The target was eL31, a protein of the large ribosomal subunit, from Thermocladium. The site combined a helical face (R21, E24, Y33, R36, M37, S40, L41, R44 and H45) with a stretch of strand from I13 to N18 and the nearby H47, K74 and K81. It offered many basic side chains, with hydrophobic patches between them.

Target sequence: MSEQQEKKTVNEITMNVNLRRTREVSRTKRTPYAIRMLKSLASRHLHVDADKVGISQSLNEAVWSRGIQKPPRKIKVKLIKYEDGSALIDLAAEQ

Starting nanobody: EVQLVESGGGTVQPGGSLRLSCEVSGTDFRKTDTGWDRQAPGKQRELVATIQSDGLTAYADSVKGRFAISRDKDKNTVYLEMNNLKPEDTAVYYCDVARWGPRRVSFEQSWGQGTQVTVSS

A model of the two together, with the target as the first chain:
Amino acid sequence: MSEQQEKKTVNEITMNVNLRRTREVSRTKRTPYAIRMLKSLASRHLHVDADKVGISQSLNEAVWSRGIQKPPRKIKVKLIKYEDGSALIDLAAEQ
Amino acid sequence: EVQLVESGGGTVQPGGSLRLSCEVSGTDFRKTDTGWDRQAPGKQRELVATIQSDGLTAYADSVKGRFAISRDKDKNTVYLEMNNLKPEDTAVYYCDVARWGPRRVSFEQSWGQGTQVTVSS
């Protein structure tokens, strides 16, 4: 059984993302909105379909850590594009 | 309506420097994210650098430490300073502007026509 570990990174971008725009939606929708913002940002910067953008477990936990109403105001992430046209958003280490 | 005019491309030797400019009109430059992509022949278009409307910058790993993005809000111009250029930096460079739409997690994006950068020995 062969592993699917042959994906190679085509591009990586580490950035701080301003999530304060989540305050433009009702409090009960803010954290899901933050996730959608991150996927849209990755889609734009990596030139991939948003449907092909995954969120790492660590990033999802960080965004949801204070519940649906309190996503972080900023979050540092790594945007990763693979050769097959898929992408991953991972939590970057806070410096 | 939004117009983007790139300039500053050209041919340089490896190790050389170029400064790209992109003048933006037809939108409120202060509220836009701006950036630079590139595409080499036969390769996928890739992000080079971006500067968000609040001034936060980001770079592709392949150019980090060699390229610097900046802007002049009074001149509605975004710049890319490219130093220590390598043959693999040869590509058409496109500037872009984007603004988050008011109603959904969508954005309005425009691109320039591109400027050629060639790094050859």

The nanobody began with CDR3 against the helical face, CDR2 along the strand, and framework residues reaching the target's I13, H45, H47 and K81. Numbering is sequential along each chain, not by an antibody scheme. Each design made changes to the template, the best nanobody so far, and was compared with it. All structures and outcomes here were computed, and none was tested experimentally.

## Design 1: Y59R and A98V

Y59R in CDR2 and A98V in CDR3 left predicted affinity about unchanged, and neither was kept. Arginine only grazed the target's I13, as tyrosine had, and valine lay against the target's R44 just like alanine. Elsewhere, new hydrogen bonds may have offset losses such as the salt bridge from nanobody D33 to R44.

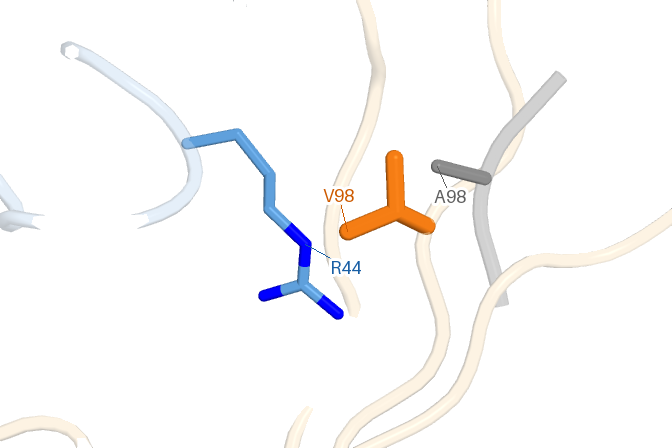
A98V beside the target's R44, with the old side chain gray, the new one orange and target residues blue. Each close-up shows one of several predicted models, with close polar atoms joined by dashes; some don't hold up in repeat predictions, and the text doesn't count them.

## Design 2: L56P and F107M

With L56P in CDR2 and F107M in CDR3, predicted affinity was lower. Leucine had rested on the target's N16 and K74, whereas proline found no lasting partner. Methionine stayed by the target's R44, reached L41 and hydrogen-bonded to S40 through its backbone. The lost CDR2 packing was a plausible cost, though the salt bridge from nanobody D33 also disappeared.

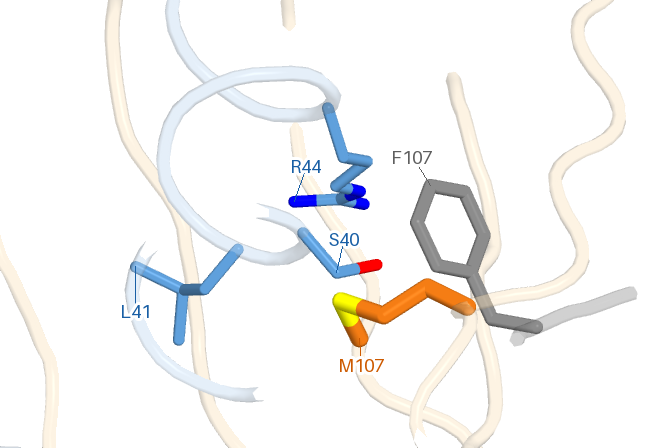
F107M with the target's S40, L41 and R44.

## Design 3: L56A and V105D

The predicted effect of L56A in CDR2 and V105D in CDR3 was negative. Alanine did not reach the target's N16 or K74. Valine had covered the target's Y33, R36 and M37, but aspartate kept only Y33 and formed no salt bridge with the arginine. Both changes removed nonpolar surface, which new contacts from nanobody R104 apparently could not make up for.

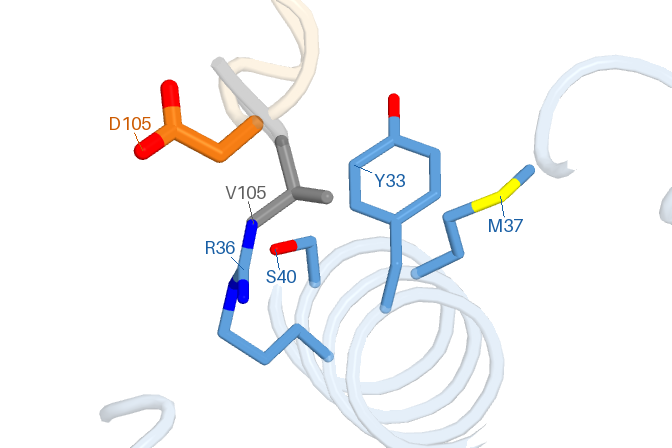
V105D with the target's Y33, R36, M37 and S40.

## Design 4: W100F and S106G

W100F and S106G, both in CDR3, gave higher predicted affinity, and this design became the template. Tryptophan had spread over the target's R21, M37, S40 and L41; the smaller phenylalanine settled on Y33 and M37, natural partners for an aromatic ring. Glycine brushed the target's S40, where serine had no consistent contact, and nanobody V105 lost its packing. A smaller ring and a more flexible backbone may have let the loop seat better, but their contributions could not be separated.

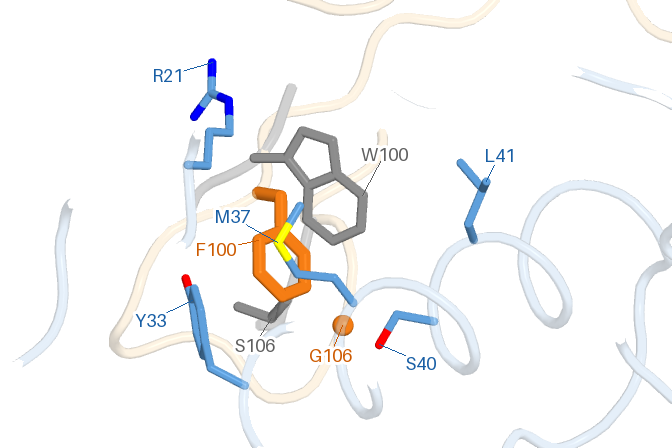
W100F and S106G with the target's R21, Y33, M37, S40 and L41.

## Design 5: T34W and D54H

Predicted affinity was far lower with T34W in CDR1 and D54H in CDR2. No reliable binding pose emerged, leaving only the old contacts as a guide. Threonine had sat at the fringe of the target's R44, and aspartate had hydrogen-bonded to the target's N18. Tryptophan may have been too bulky, or histidine a poor substitute for that small hydrogen-bond acceptor.

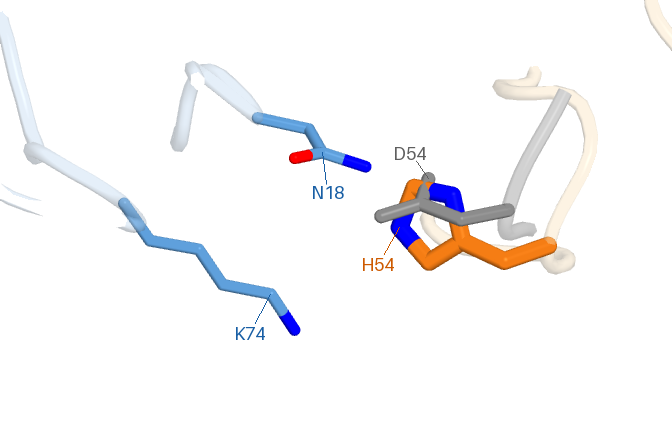
D54H laid onto the template's pose, near the target's N18 and K74.

## Design 6: F100M and F107V

The CDR3 changes F100M and F107V had a strongly negative predicted effect, and the nanobody could not be placed with confidence. F100 had lain on the target's Y33 and M37, and F107 on L41 and R44. Both replacements were hydrophobic, which suggested that ring shape or size mattered at one or both positions.

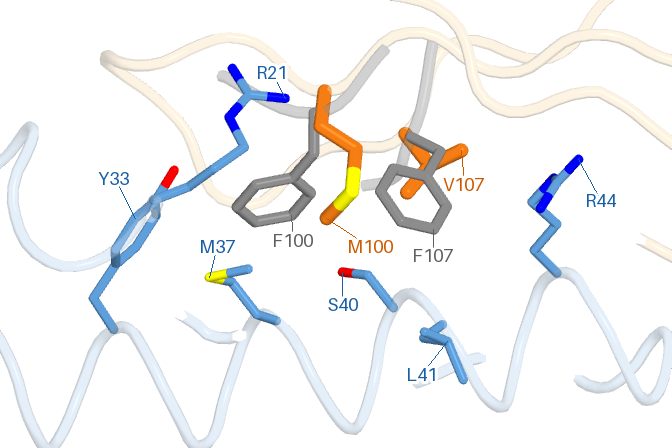
F100M and F107V with the target's Y33, M37, L41 and R44.

## Design 7: A58W and P102L

A58W in CDR2 and P102L in CDR3 lowered predicted affinity. Tryptophan extended alanine's contact with the target's M15 to I13 and H45, while leucine lost proline's contact with the target's E24. In the framework, D37 and Q44 lost their hydrogen bonds to the target's H47 and K81. The large ring may have gained local packing by displacing its neighbors.

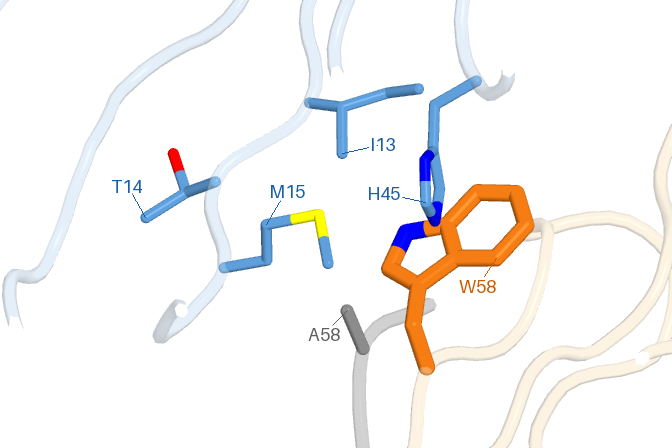
A58W with the target's I13, T14, M15 and H45.

## Design 8: L56F and G106A

Combining L56F in CDR2 with G106A in CDR3 made predicted affinity much lower, with no dependable model of the complex. Leucine had fitted against the target's N16 and K74, and glycine had skimmed the target's S40. A rigid ring might not have suited the first spot, and even a methyl group might have restricted the loop at the second.

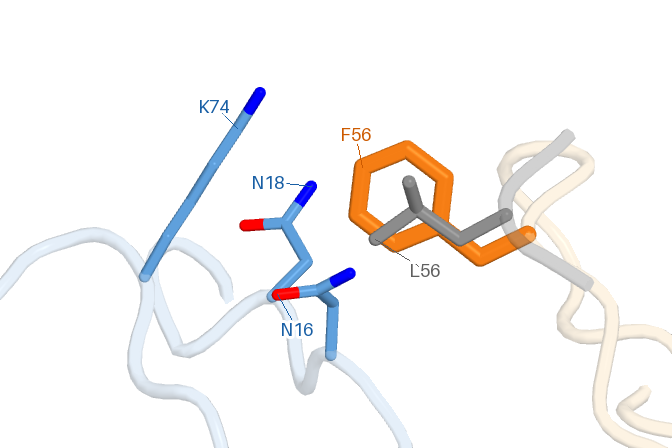
L56F with the target's N16, N18 and K74.

## Design 9: L56I and P102N

For L56I in CDR2 and P102N in CDR3, the predicted effect was strongly negative. The pose was too uncertain to show what became of leucine's contacts with the target's N16 and K74, or proline's with E24. Isoleucine branches closer to the backbone than leucine, and asparagine lacks proline's rigidity; either could have mattered.

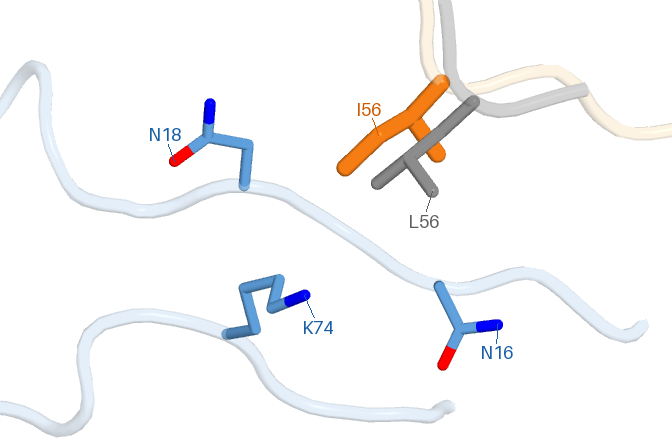
L56I with the target's N16, N18 and K74.

## Design 10: E108D and Q109T

E108D and Q109T, late in CDR3, had a positive predicted effect and were carried into the new template. Neither acidic residue at 108 held on to the target, and threonine touched the target's R44 more lightly than glutamine had. Nanobody F107, however, gained packing against the target's M37. The shorter side chains may have helped indirectly, by letting that ring settle.

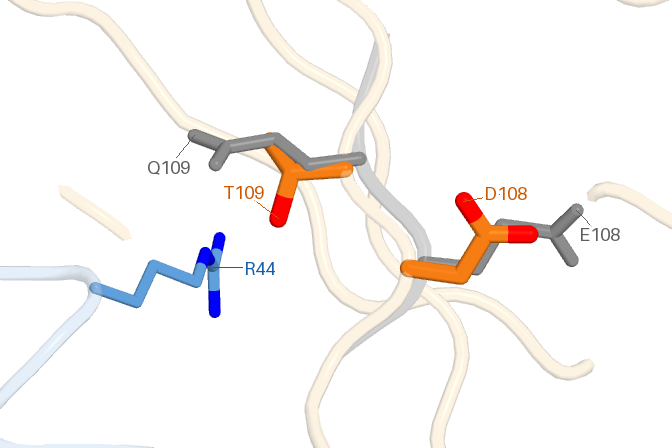
Q109T and E108D near the target's R44.

## Design 11: F100M and G101F

Predicted affinity fell sharply with F100M and G101F in CDR3. F100 had by now been covering the target's Y33, R36 and M37, whereas methionine lay only against R21. Glycine's backbone hydrogen bond to Y33 vanished, and the phenylalanine replacing it scarcely reached R21. Nanobody F107 also left the target's M37, so moving the ring one position along seemed to unseat the loop.

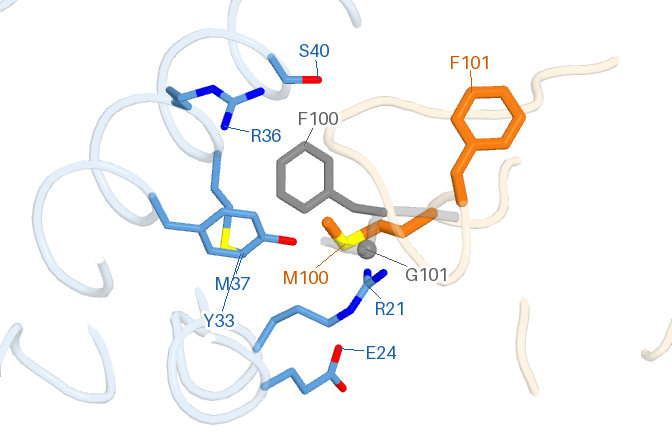
F100M and G101F with the target's R21, Y33, R36 and M37.

## Design 12: Q52T and G101I

Q52T in CDR2 with G101I in CDR3 was predicted to lower affinity. Glutamine had hydrogen-bonded to the target's backbone at N16 and N18, a reach probably beyond the shorter threonine. Neither new residue kept a stable contact. Nanobody P102 took over glycine's hydrogen bond to the target's Y33, but F107 came off M37, suggesting a shifted loop.

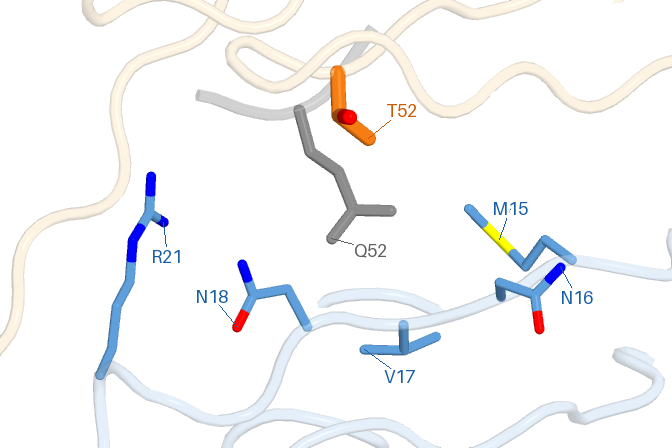
Q52T beside the target's strand from M15 to N18.

## Design 13: A98K and G106I

The predicted effect was strongly negative for A98K and G106I in CDR3, and no convincing pose was found. Alanine had sat against the target's R44, where lysine would put like charges together. Isoleucine added bulk where glycine had passed near the target's S40. Repulsion and crowding were both possible explanations.

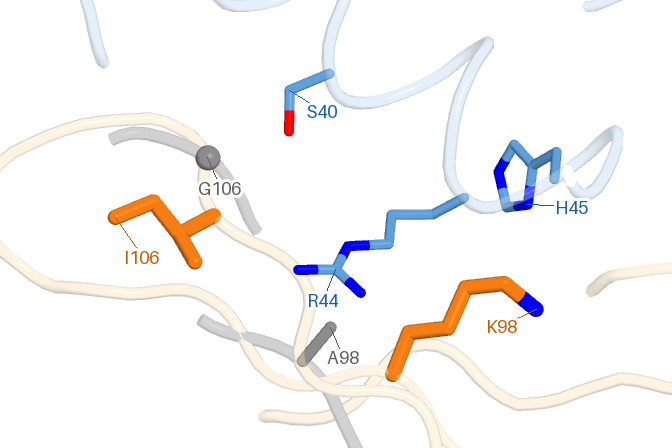
A98K and G106I with the target's S40, R44 and H45.

## Design 14: F100W and F107W

Enlarging both CDR3 rings, through F100W and F107W, gave lower predicted affinity. W100 kept the target's Y33 and M37, lost R36, reached R21 and S40, and hydrogen-bonded to Y33. W107 retained the target's S40, L41 and R44, but lost M37 and the backbone hydrogen bond to S40. Two tryptophans may have been too large to share the surface around M37.

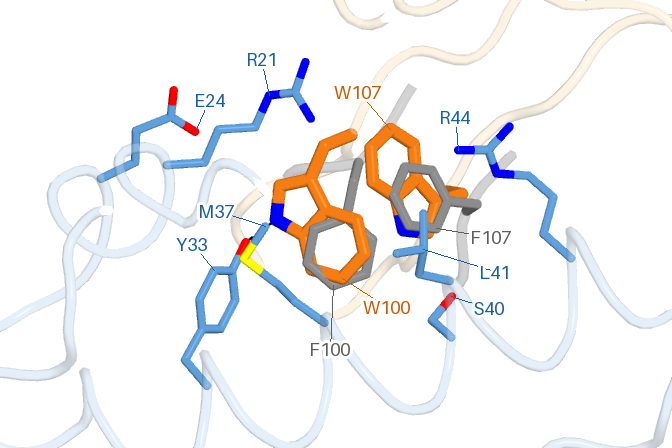
F100W and F107W with the target's R21, Y33, M37, S40, L41 and R44.

## Design 15: D33S and Q52Y

With D33S in CDR1 and Q52Y in CDR2, predicted affinity was much lower and the binding mode unresolved. In the template, the aspartate formed a salt bridge with the target's R21, which neutral serine could not reproduce. Tyrosine was also unlikely to mimic the hydrogen bonds from glutamine's amide to the target's N16 and N18 backbone.

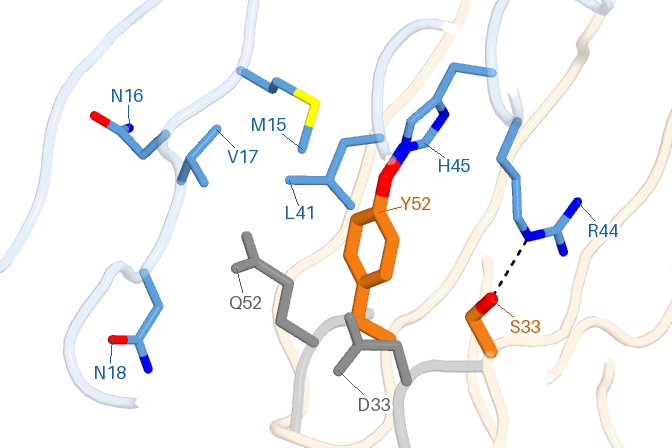
Q52Y and D33S with the target's N16, N18, L41 and R44.

## Design 16: T34I and F107V

T34I in CDR1 and F107V in CDR3 brought a large drop in predicted affinity, without a trustworthy pose. Threonine had only a marginal contact with the target's R44, while phenylalanine spanned M37, S40, L41 and R44. Valine was probably too short to cover that patch, consistent with design 6, although both positions changed here were possible causes.

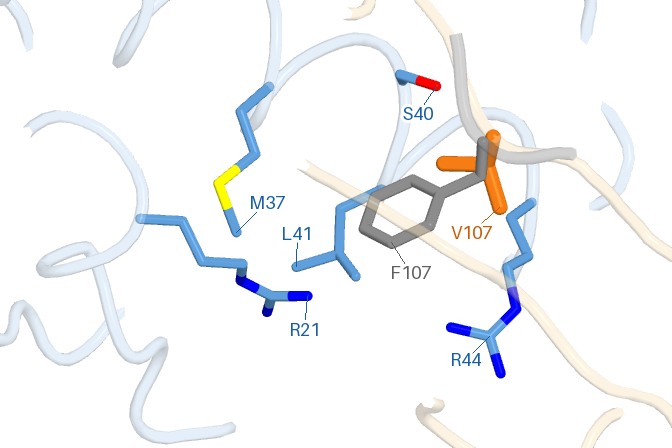
F107V laid onto the template's pose, with the target's M37, S40, L41 and R44.

## Design 17: L56T and G101V

L56T in CDR2 and G101V in CDR3 had a negative predicted effect. Leucine had covered the target's N16, N18 and K74; threonine only brushed N16, and nanobody Q52 and D54 each lost a contact with N18. Valine, like isoleucine at 101 before it, made no lasting contact, and again P102 took over the hydrogen bond to the target's Y33 while F107 left M37.

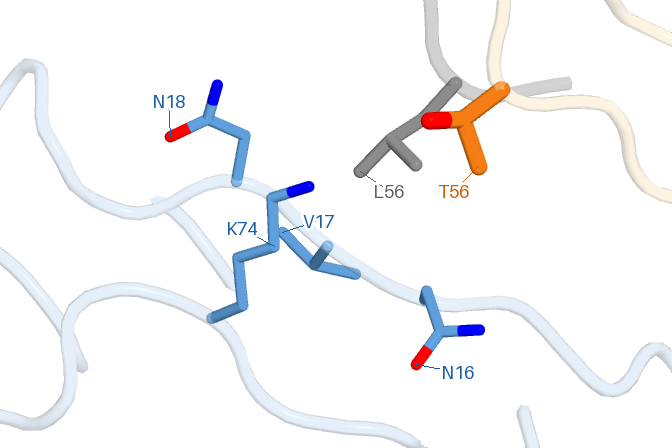
L56T with the target's N16, V17, N18 and K74.

## Design 18: D33P and L56V

Predicted affinity was far lower for D33P in CDR1 with L56V in CDR2, and the complex could not be modelled confidently. Proline removed the charge that had paired with the target's R21 and would also constrain the backbone. Valine probably lacked leucine's reach across the target's N16, N18 and K74.

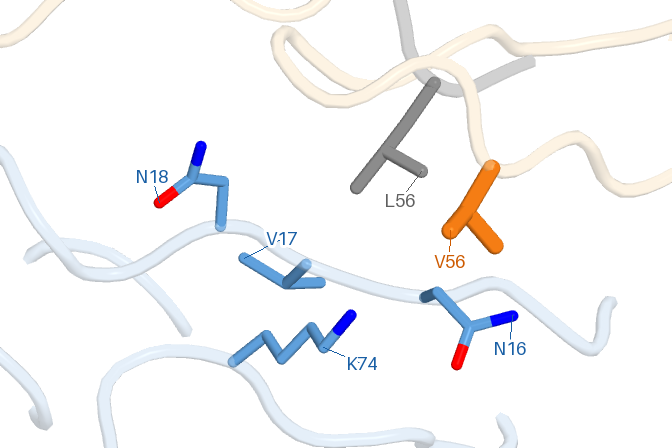
L56V with the target's N16, V17, N18 and K74.

## What this target wants

The best nanobody was design 10, carrying W100F, S106G, E108D and Q109T. Its predicted affinity was far higher than at the start, with moderate confidence in the modelled interface.

Final nanobody: EVQLVESGGGTVQPGGSLRLSCEVSGTDFRKTDTGWDRQAPGKQRELVATIQSDGLTAYADSVKGRFAISRDKDKNTVYLEMNNLKPEDTAVYYCDVARFGPRRVGFDTSWGQGTQVTVSS

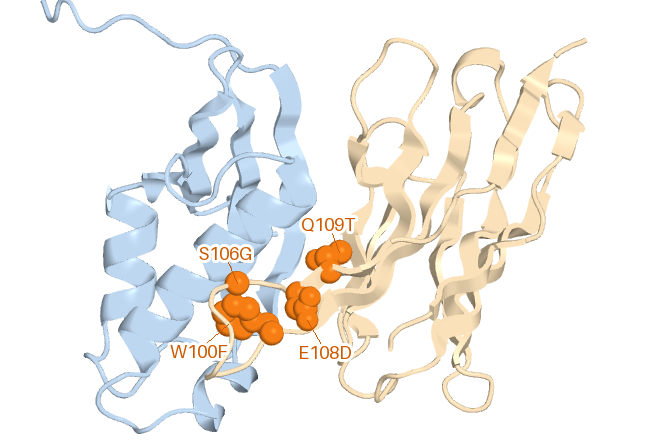
The final complex, with the target pale blue, the nanobody pale orange and side chains that differ from the start as orange spheres.

Because changes came in pairs, the preferences at single positions remained inferences. On the helical face, the predictions favored two phenylalanines sharing the target's M37: F100 toward Y33 and R36, and F107 toward S40, L41 and R44. They favored glycine at nanobody positions 101 and 106, proline at 102, a small uncharged residue at 98, and the shorter D108 and T109.

Along the strand, they favored leucine at 56, with Q52 and D54 hydrogen-bonding to the target's N16 backbone and N18 region, and a small A58 against M15. The nanobody's acidic D33 and D96 paired with the target's R21 and R44, respectively, while framework D37 and Q44 hydrogen-bonded to the target's H47 and K81.

The predictions argued against replacing either phenylalanine, adding side chains at the two glycines, removing the charge at 33, or placing lysine beside the target's R44. Even close relatives of leucine at 56 appeared only in designs with lower predicted affinity. Overall, they favored a close fit of moderately sized side chains over added bulk.